Substitutions in a nanobody against a CobW/HypB/UreG protein

The target is a bacterial CobW/HypB/UreG nucleotide-binding domain-containing protein, possibly just one domain of it.

Target sequence: MPVLCKTDIASEADFKVYLTEIRSEADLIVFETTNIWDATSPHVWCYTNNRSEADKLVSFTDGQWNADIVIFLTDIQSDGGWINSAKSDLI

Starting nanobody, numbered sequentially along the chain: DVQLVESGGGLVQAGGSLRLSCAASGFAVSDDNMYWGRQAPGKGREWVSGILIEDGSLAYASSVKGRFTISRDNAKNTLYLQMNNLKPEDTALYYCARAEVLPGTKWINIYWGQGTQVTVSS

Folding the sequences together gives this model.
């Protein structure tokens, strides 16, 4: 249920993410929100600057090869969800 | 300075009622998404209820729906949680929370109060 805080330090991150522009590459289709209540499922993400209040720390990578999860962003919440559900334990 | 001060907690028998208050300063409660959360001993924090600014809609956890009512009084700059038909599993430290959206971004700052204890005896 991720309210997430970004970190530049990969070793601090709970998971590492690559943002793709190609939907077919994605493990997870993500909807971003500013409403904490909606961030109740793995595919609905809310970002915070408050490290102590985040559910998870995330590091964004510059390539798929060093990421745990590849994501594609959607503007439609109902379009979100796992493509590669084998990775669902990471979030 | 943003400040959230909860009050209204206490000891109550099962089936009873309490009204929690969250007095806010440093911002208007009408301007941001506002929430109640709780944390029971030995458990993680969970969200209880929220008031959303986008459409004024109210949200409730399934465990409290029909029993709890969130509201606000903009003139007093205060958020409320009316808790009816209380159960022992409602025993927790209750927190008021403000989610400020950083202008021009999808990032939020979360501000919490210190909490008010609610204890429901069986």
């Amino acid at each position: 249920m991720p309210v997430l805080c970004k970190t530049d330090i990969a070793s601090e991150a709970d998971f590492k993410v690559y943002l793709t522009e190609i939907r077919s590459e994605a493990d997870l289709i993500v909807f971003e929100t500013t409403n904490i209540w909606d961030a109740t499922s793995p595919h609905v993400w809310c970002y915070t600057n408050n490290r102590s209040e985040a559910d998870k720390l995330v590091s964004f990578t510059d390539g798929q090869w060093n990421a745990d999860i590849v994501i594609f962003l959607t503007d439609i919440q109902s379009d979100g969800g796992w493509i590669n559900s084998a990775k669902s334990d990471l979030i | 300075d943003v400040q959230l001060v909860e009050s209204g907690g206490g000891l109550v028998q099962a089936g009873g009622s309490l009204r929690l208050s969250c007095a806010a300063s440093g911002f208007a409660v009408s301007d941001d998404n506002m929430y109640w959360g709780r944390q029971a001993p030995g458990k993680g924090r969970e969200w209880v209820s929220g008031i959303l600014i986008e459409d004024g809609s109210l949200a409730y956890a399934s465990s409290v729906k029909g029993r709890f009512t969130i509201s606000r009084d903009n003139a007093k700059n205060t958020l409320y949680l009316q808790m009816n038909n209380l159960k022992p599993e409602d025993t927790a430290l209750y927190y008021c929370a403000r989610a400020e959206v950083l202008p021009g971004t999808k990032w939020i700052n979360i501000y919490w109060g210190q909490g008010t204890q609610v204890t429901v005896s069986s």

All structures here are models, and all effects on binding are predicted from them rather than measured.

N109L on the binder leaves predicted binding about level with the parent sequence, meaning the best design so far. In this CDR3 position, asparagine and leucine both only graze target N49 and N50, which may be why the swap matters little. The starting sequence remains the parent.

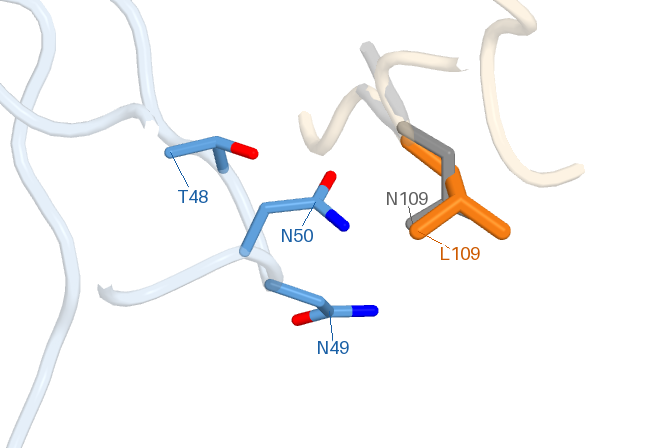
N109L near target T48, N49 and N50, with the old side chain gray, the new one orange and the target residues blue. Each close-up shows one of several predicted models, with close polar atoms joined by dashes; only those that persist from model to model count as bonds in the text.

Following K106R and I108V in CDR3, the complex is predicted to be less stable. In the parent, binder K106 rests against target E32. Binder I108 lies against target T34, I36, C46 and T48, while its backbone hydrogen-bonds to target Y47, T48 and N49. Valine may fill that site less well, but the variant cannot be placed reliably, and either substitution could be responsible.

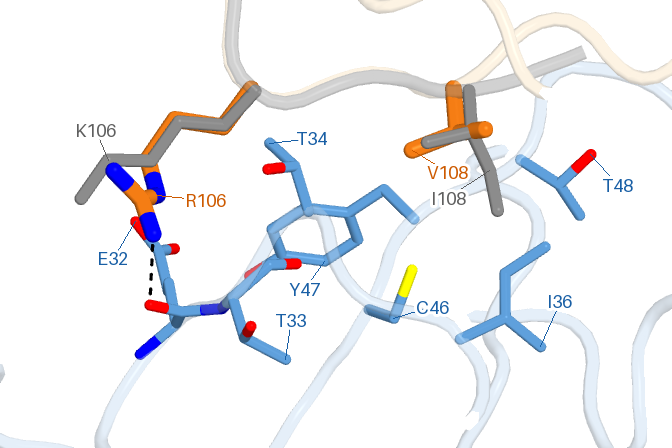
I108V and K106R with target E32, T34, I36, C46 and T48.

The predicted outcome of Y35T is a loss of engagement. Binder Y35, in CDR1, hydrogen-bonds to target N35 and the backbone of I36, and packs against target I36 and W37. Threonine is probably too short to do the same, although the variant's binding geometry is uncertain.

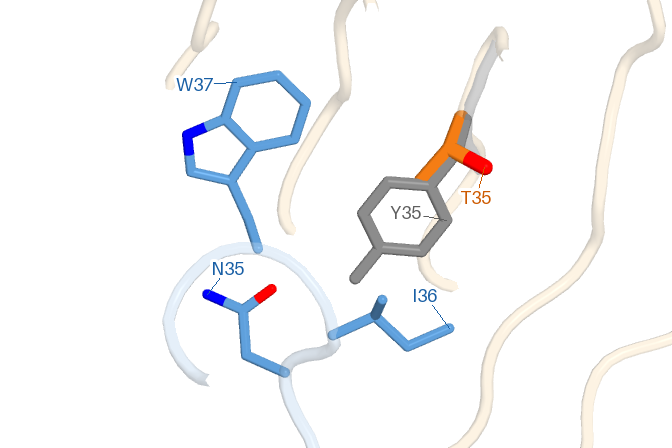
Y35T, laid onto the parent's pose, beside target N35, I36 and W37.

For the design with Y35S and I108L, we expect weaker binding than the parent's. Serine removes the aromatic ring and leucine moves a branch point, both at positions that touch target I36. No dependable pose emerges, and the effects cannot be separated.

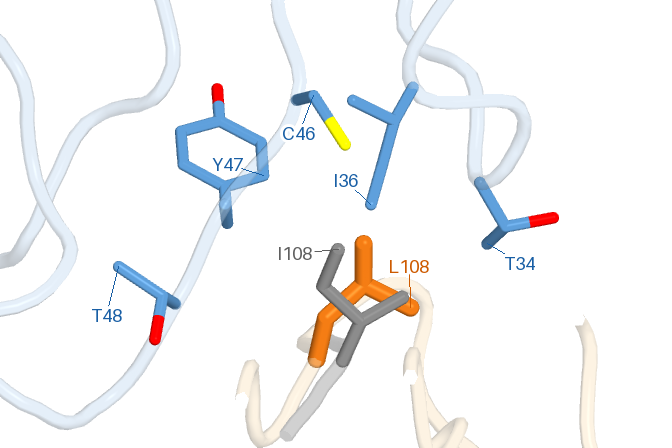
I108L among target T34, I36, C46, Y47 and T48.

With Y35F and K106S, the modelled association deteriorates. Phenylalanine keeps the ring but lacks tyrosine's hydrogen-bonding hydroxyl, and serine removes a positive charge beside target E32. Either loss could matter, as the new contacts are unresolved.

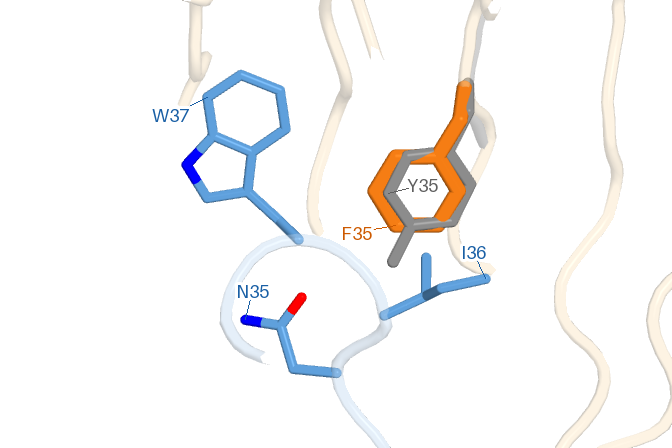
Y35F beside target N35, I36 and W37.

N33L and K106H on the binder bring predicted binding down. Binder N33, in CDR1, only brushes target T34 and N35, while lysine at binder position 106 reaches target E32. A shorter, mostly neutral histidine may suit that glutamate less well, but the model is too uncertain to show a cause.

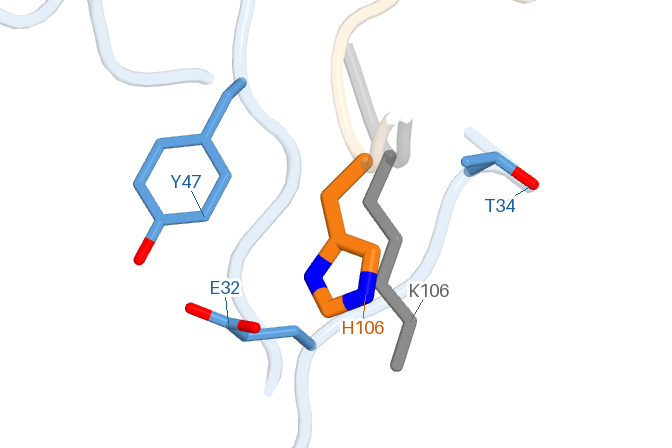
K106H near target E32, T34 and Y47.

Following V101I and K106V, the computed complex is less stable. Binder V101 sits against target T34, where isoleucine would add bulk, and valine at 106 gives up reach and charge near target E32. Without a trustworthy pose, these remain possible explanations only. The parent is still the starting sequence.

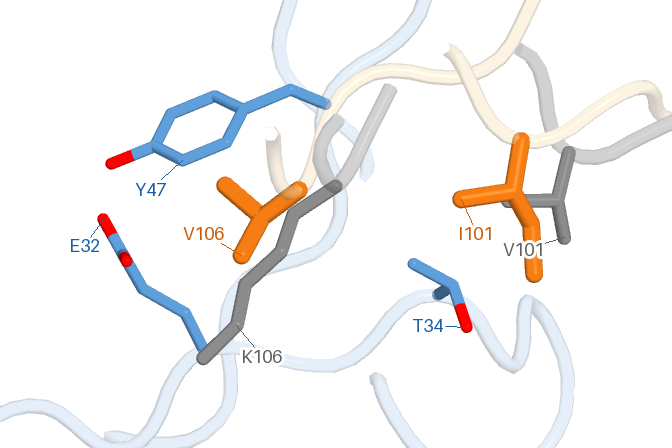
K106V and V101I with target E32, T34 and Y47.

The predicted outcome of W107F is better engagement of the target. Binder W107, in CDR3, lies across target K6, Y47, T48 and N49. Phenylalanine keeps these contacts except the one with N49. Since no contact is gained, the inference is that a smaller ring fits this surface more comfortably. This design becomes the parent sequence.

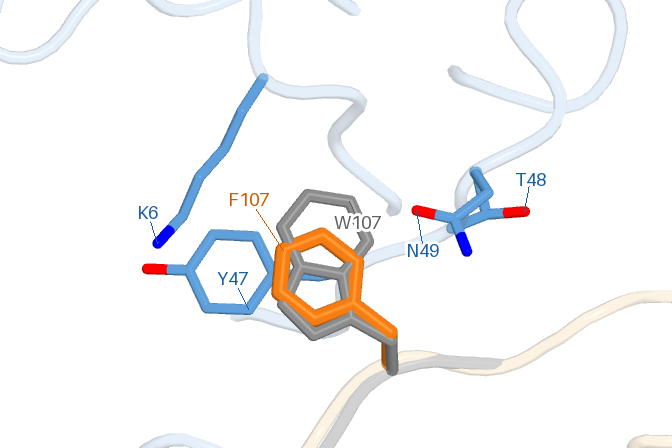
W107F against target K6, Y47, T48 and N49.

For the design with Y35W and I108H, we expect far weaker binding. It puts a larger ring where tyrosine meets target N35, I36 and W37, and a polar ring where isoleucine meets target I36 and C46. Crowding and poor burial are both plausible, but the binder finds no well-defined position.

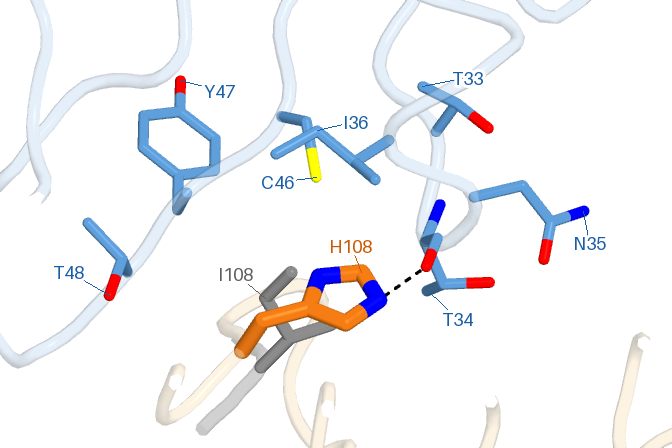
I108H among target T34, I36, C46, Y47 and T48.

With L102H and F107H, the modelled association seems to hold. Binder position 102 loses its faint contact with target N49. Binder H107 still packs against target K6 and Y47, and trades contact with T48 for a hydrogen bond to N49. Elsewhere, binder N109 gains a hydrogen bond to target N49, binder I110 settles against target N50, and binder K106 stops packing against target E32. Gains and losses appear to cancel, and the parent is unchanged.

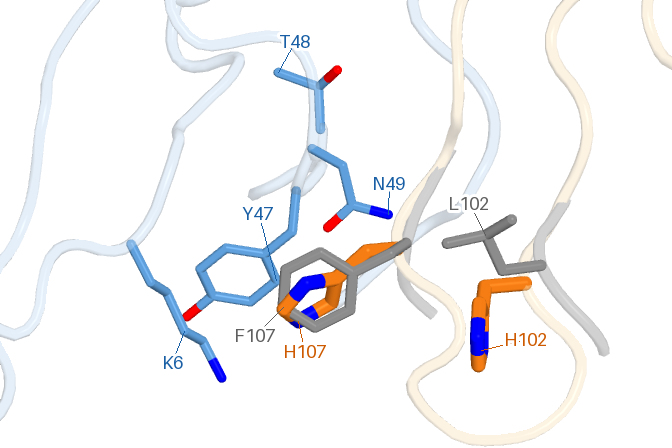
F107H and L102H with target K6, Y47, T48 and N49.

S57R and F107Y on the binder raise predicted binding. Binder S57, in CDR2, has no consistent contact, whereas the long, positively charged arginine forms a salt bridge with target D38. Tyrosine at 107 keeps phenylalanine's packing, extends it to target N49 and hydrogen-bonds to target K6. Either or both may supply the gain, and both enter the parent sequence.

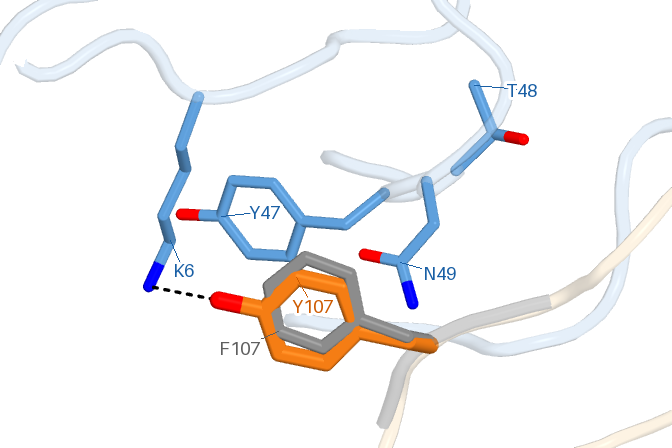
F107Y against target K6, Y47, T48 and N49.

Following I108P, the complex is predicted to be far less stable. In this parent, binder I108 contacts target T34, I36 and C46, and its backbone hydrogen-bonds to Y47 and T48 on a target strand. Proline has no amide hydrogen and constrains the backbone, so it probably disrupts this pairing, though no reliable structure shows it.

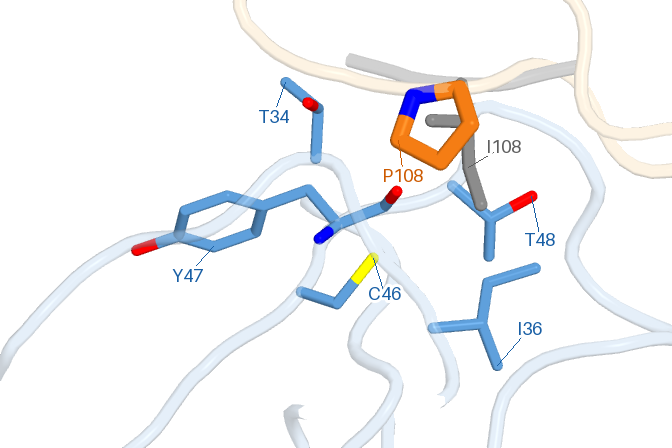
I108P among target T34, I36, C46, Y47 and T48.

The predicted outcome of N33S and K106N is essentially no change. Binder position 33 remains marginal, now brushing only target N35. Binder K106 merely skims target E32, T33, T34 and Y47 in this parent, whereas asparagine hydrogen-bonds to E32. Binder L52 also picks up target W37. A positive charge at 106 thus seems dispensable here, but neither substitution is kept.

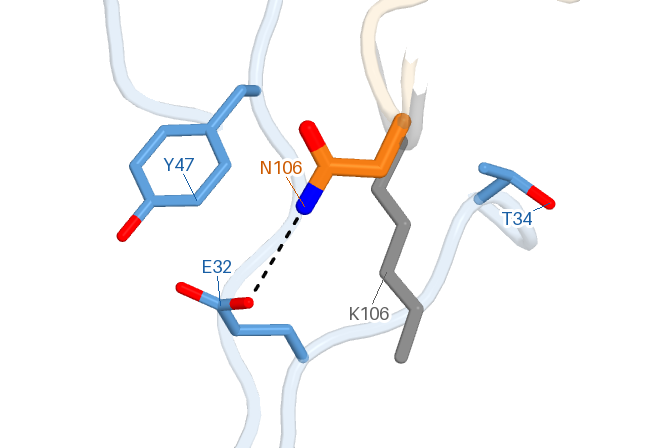
K106N near target E32, T34 and Y47.

For the design with R57Y and Y107W, we expect much weaker binding than the parent's. Tyrosine at binder position 57 loses the salt bridge to target D38 and finds no lasting partner. Tryptophan at 107 keeps the packing but loses the hydrogen bond to target K6. A new hydrogen bond from the backbone of binder I110 to target N50 apparently cannot compensate.

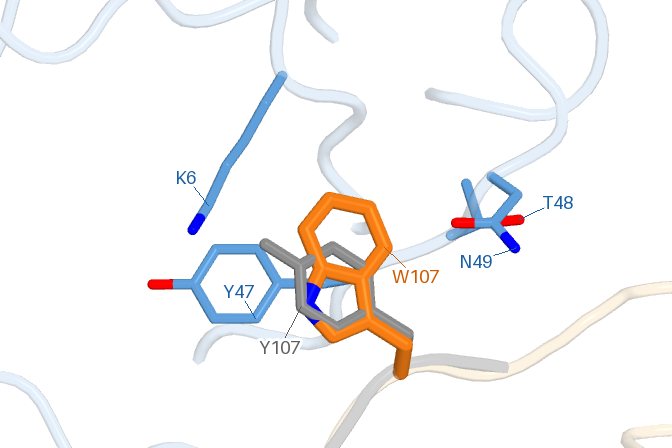
Y107W against target K6, Y47, T48 and N49.

With L102I and Y107V, the modelled association improves. Binder position 102 only grazes target N49, before and after. Valine at 107 gives up target K6 and N49 but keeps Y47 and T48, and the backbone of binder I110 gains a hydrogen bond to target N50. Beta-branched residues favor extended backbones, which might help CDR3 lie along the target strand, though neither substitution is tested alone. Both join the parent sequence.

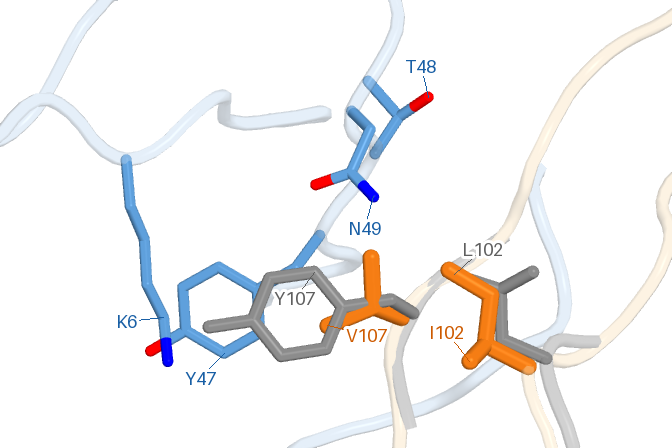
Y107V and L102I with target K6, Y47, T48 and N49.

Y35L and I102S on the binder lower predicted binding. Leucine at 35 still packs against target I36 and W37, but the hydrogen bonds to target N35 and the I36 backbone disappear. Position 102 stays peripheral, while target N49 gains packing from binder V107 and a hydrogen bond from binder N109. The missing tyrosine hydroxyl is the likeliest cause, although serine could also alter the loop.

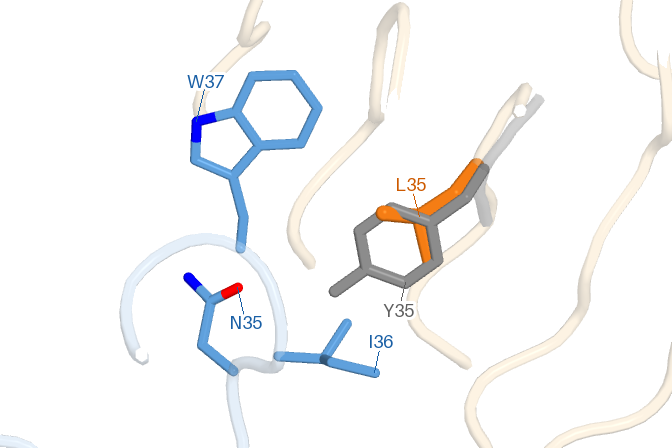
Y35L beside target N35, I36 and W37.

Following A59W and V107L, the computed complex is far less stable. Binder position 59, in CDR2, touches target W37 as either residue, but binder Y35 now loses its packing on W37. Leucine at 107 keeps target Y47 and T48 and adds N49, to which binder N109 also hydrogen-bonds. The bulky tryptophan may disturb the fit around target W37, but a cost from leucine cannot be excluded.

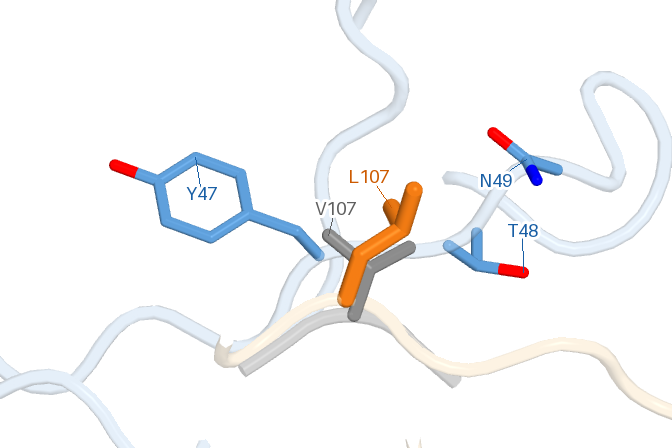
V107L against target Y47, T48 and N49.

The predicted outcome of V107W is a loss of engagement. Tryptophan retains valine's contacts with target Y47 and T48 and also reaches target K6, so lost contacts do not explain the result. Both single substitutions at this position favor the smaller residue over tryptophan, suggesting that its bulk carries a cost. V107 stays.

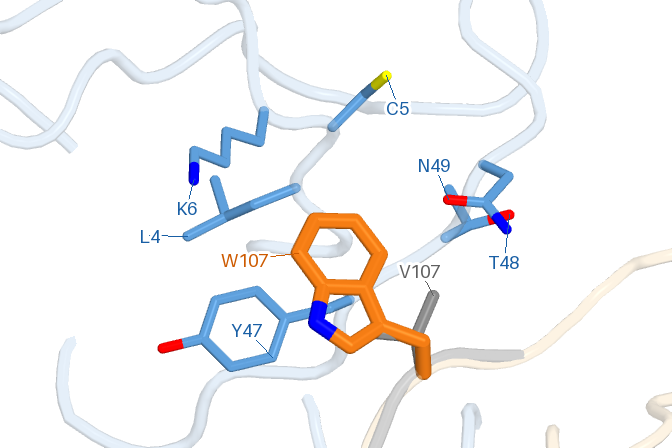
V107W with target L4, C5, K6, Y47, T48 and N49.

For the design with N33D and I108L, we expect weaker binding than the parent's. Leucine keeps isoleucine's packing partners and backbone hydrogen bonds, and aspartate, like asparagine, only brushes target T34 and N35. However, binder Y35 loses its hydrogen bond to target N35. The nearby charge or the altered shape at 108 may shift the fit, and neither is kept.

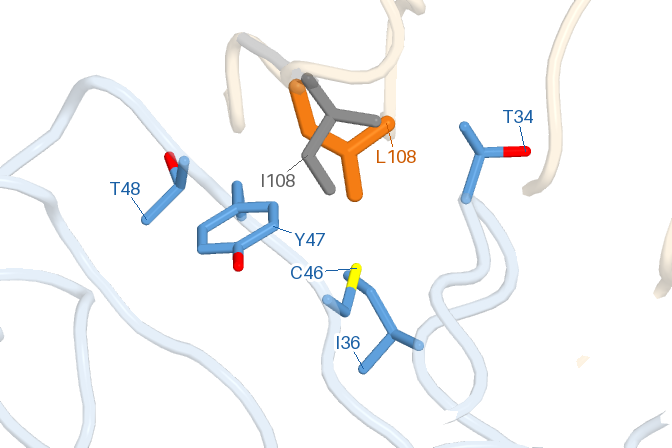
I108L among target T34, I36, C46, Y47 and T48.

The best design overall carries S57R, L102I and W107V relative to the start. It is predicted to bind far better than the starting nanobody, with moderate confidence in the modelled interface.

Final sequence: DVQLVESGGGLVQAGGSLRLSCAASGFAVSDDNMYWGRQAPGKGREWVSGILIEDGRLAYASSVKGRFTISRDNAKNTLYLQMNNLKPEDTALYYCARAEVIPGTKVINIYWGQGTQVTVSS

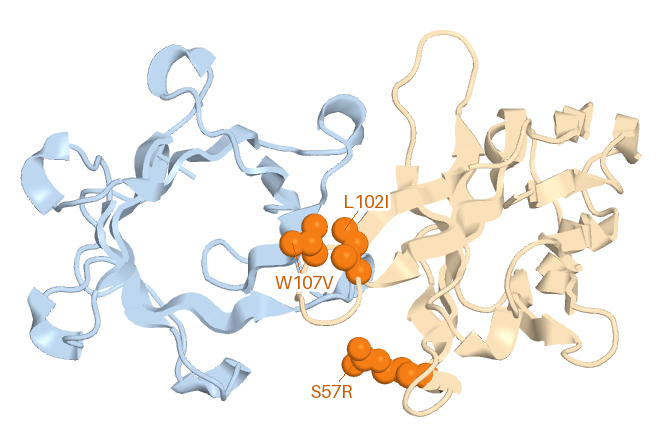
The whole final complex, with the target pale blue, the binder pale orange and the side chains changed by S57R, L102I and W107V as orange spheres.

The predictions favor a binder that covers target I36 and W37 and pairs its CDR3 backbone with target Y47 to N49. Binder Y35 supplies a ring with a hydrogen-bonding hydroxyl, and binder I108 supplies a branched hydrophobic side chain on a backbone free to pair. Every design that changes either fares worse, although most also carry another substitution. Around them, binder W47 and A59 meet target W37, L52 meets target N35, V101 meets target T34, and I110 meets target I36, N50 and E53. Framework R45 and W112 also engage target E53. None of these supporting positions is varied on its own.

The predictions also favor arginine at binder position 57, within reach of target D38, and a compact residue such as valine at 107, against target Y47 and T48. Binder positions 102 and 109 look more permissive, and 106 tolerates asparagine in the one pairing tried. The clearest things to avoid are proline at 108, a short side chain such as threonine at 35, and tryptophan at 107. Paired substitutions also caution against extra bulk at 35 or 59, histidine at 108 and loss of the positive charge at 57.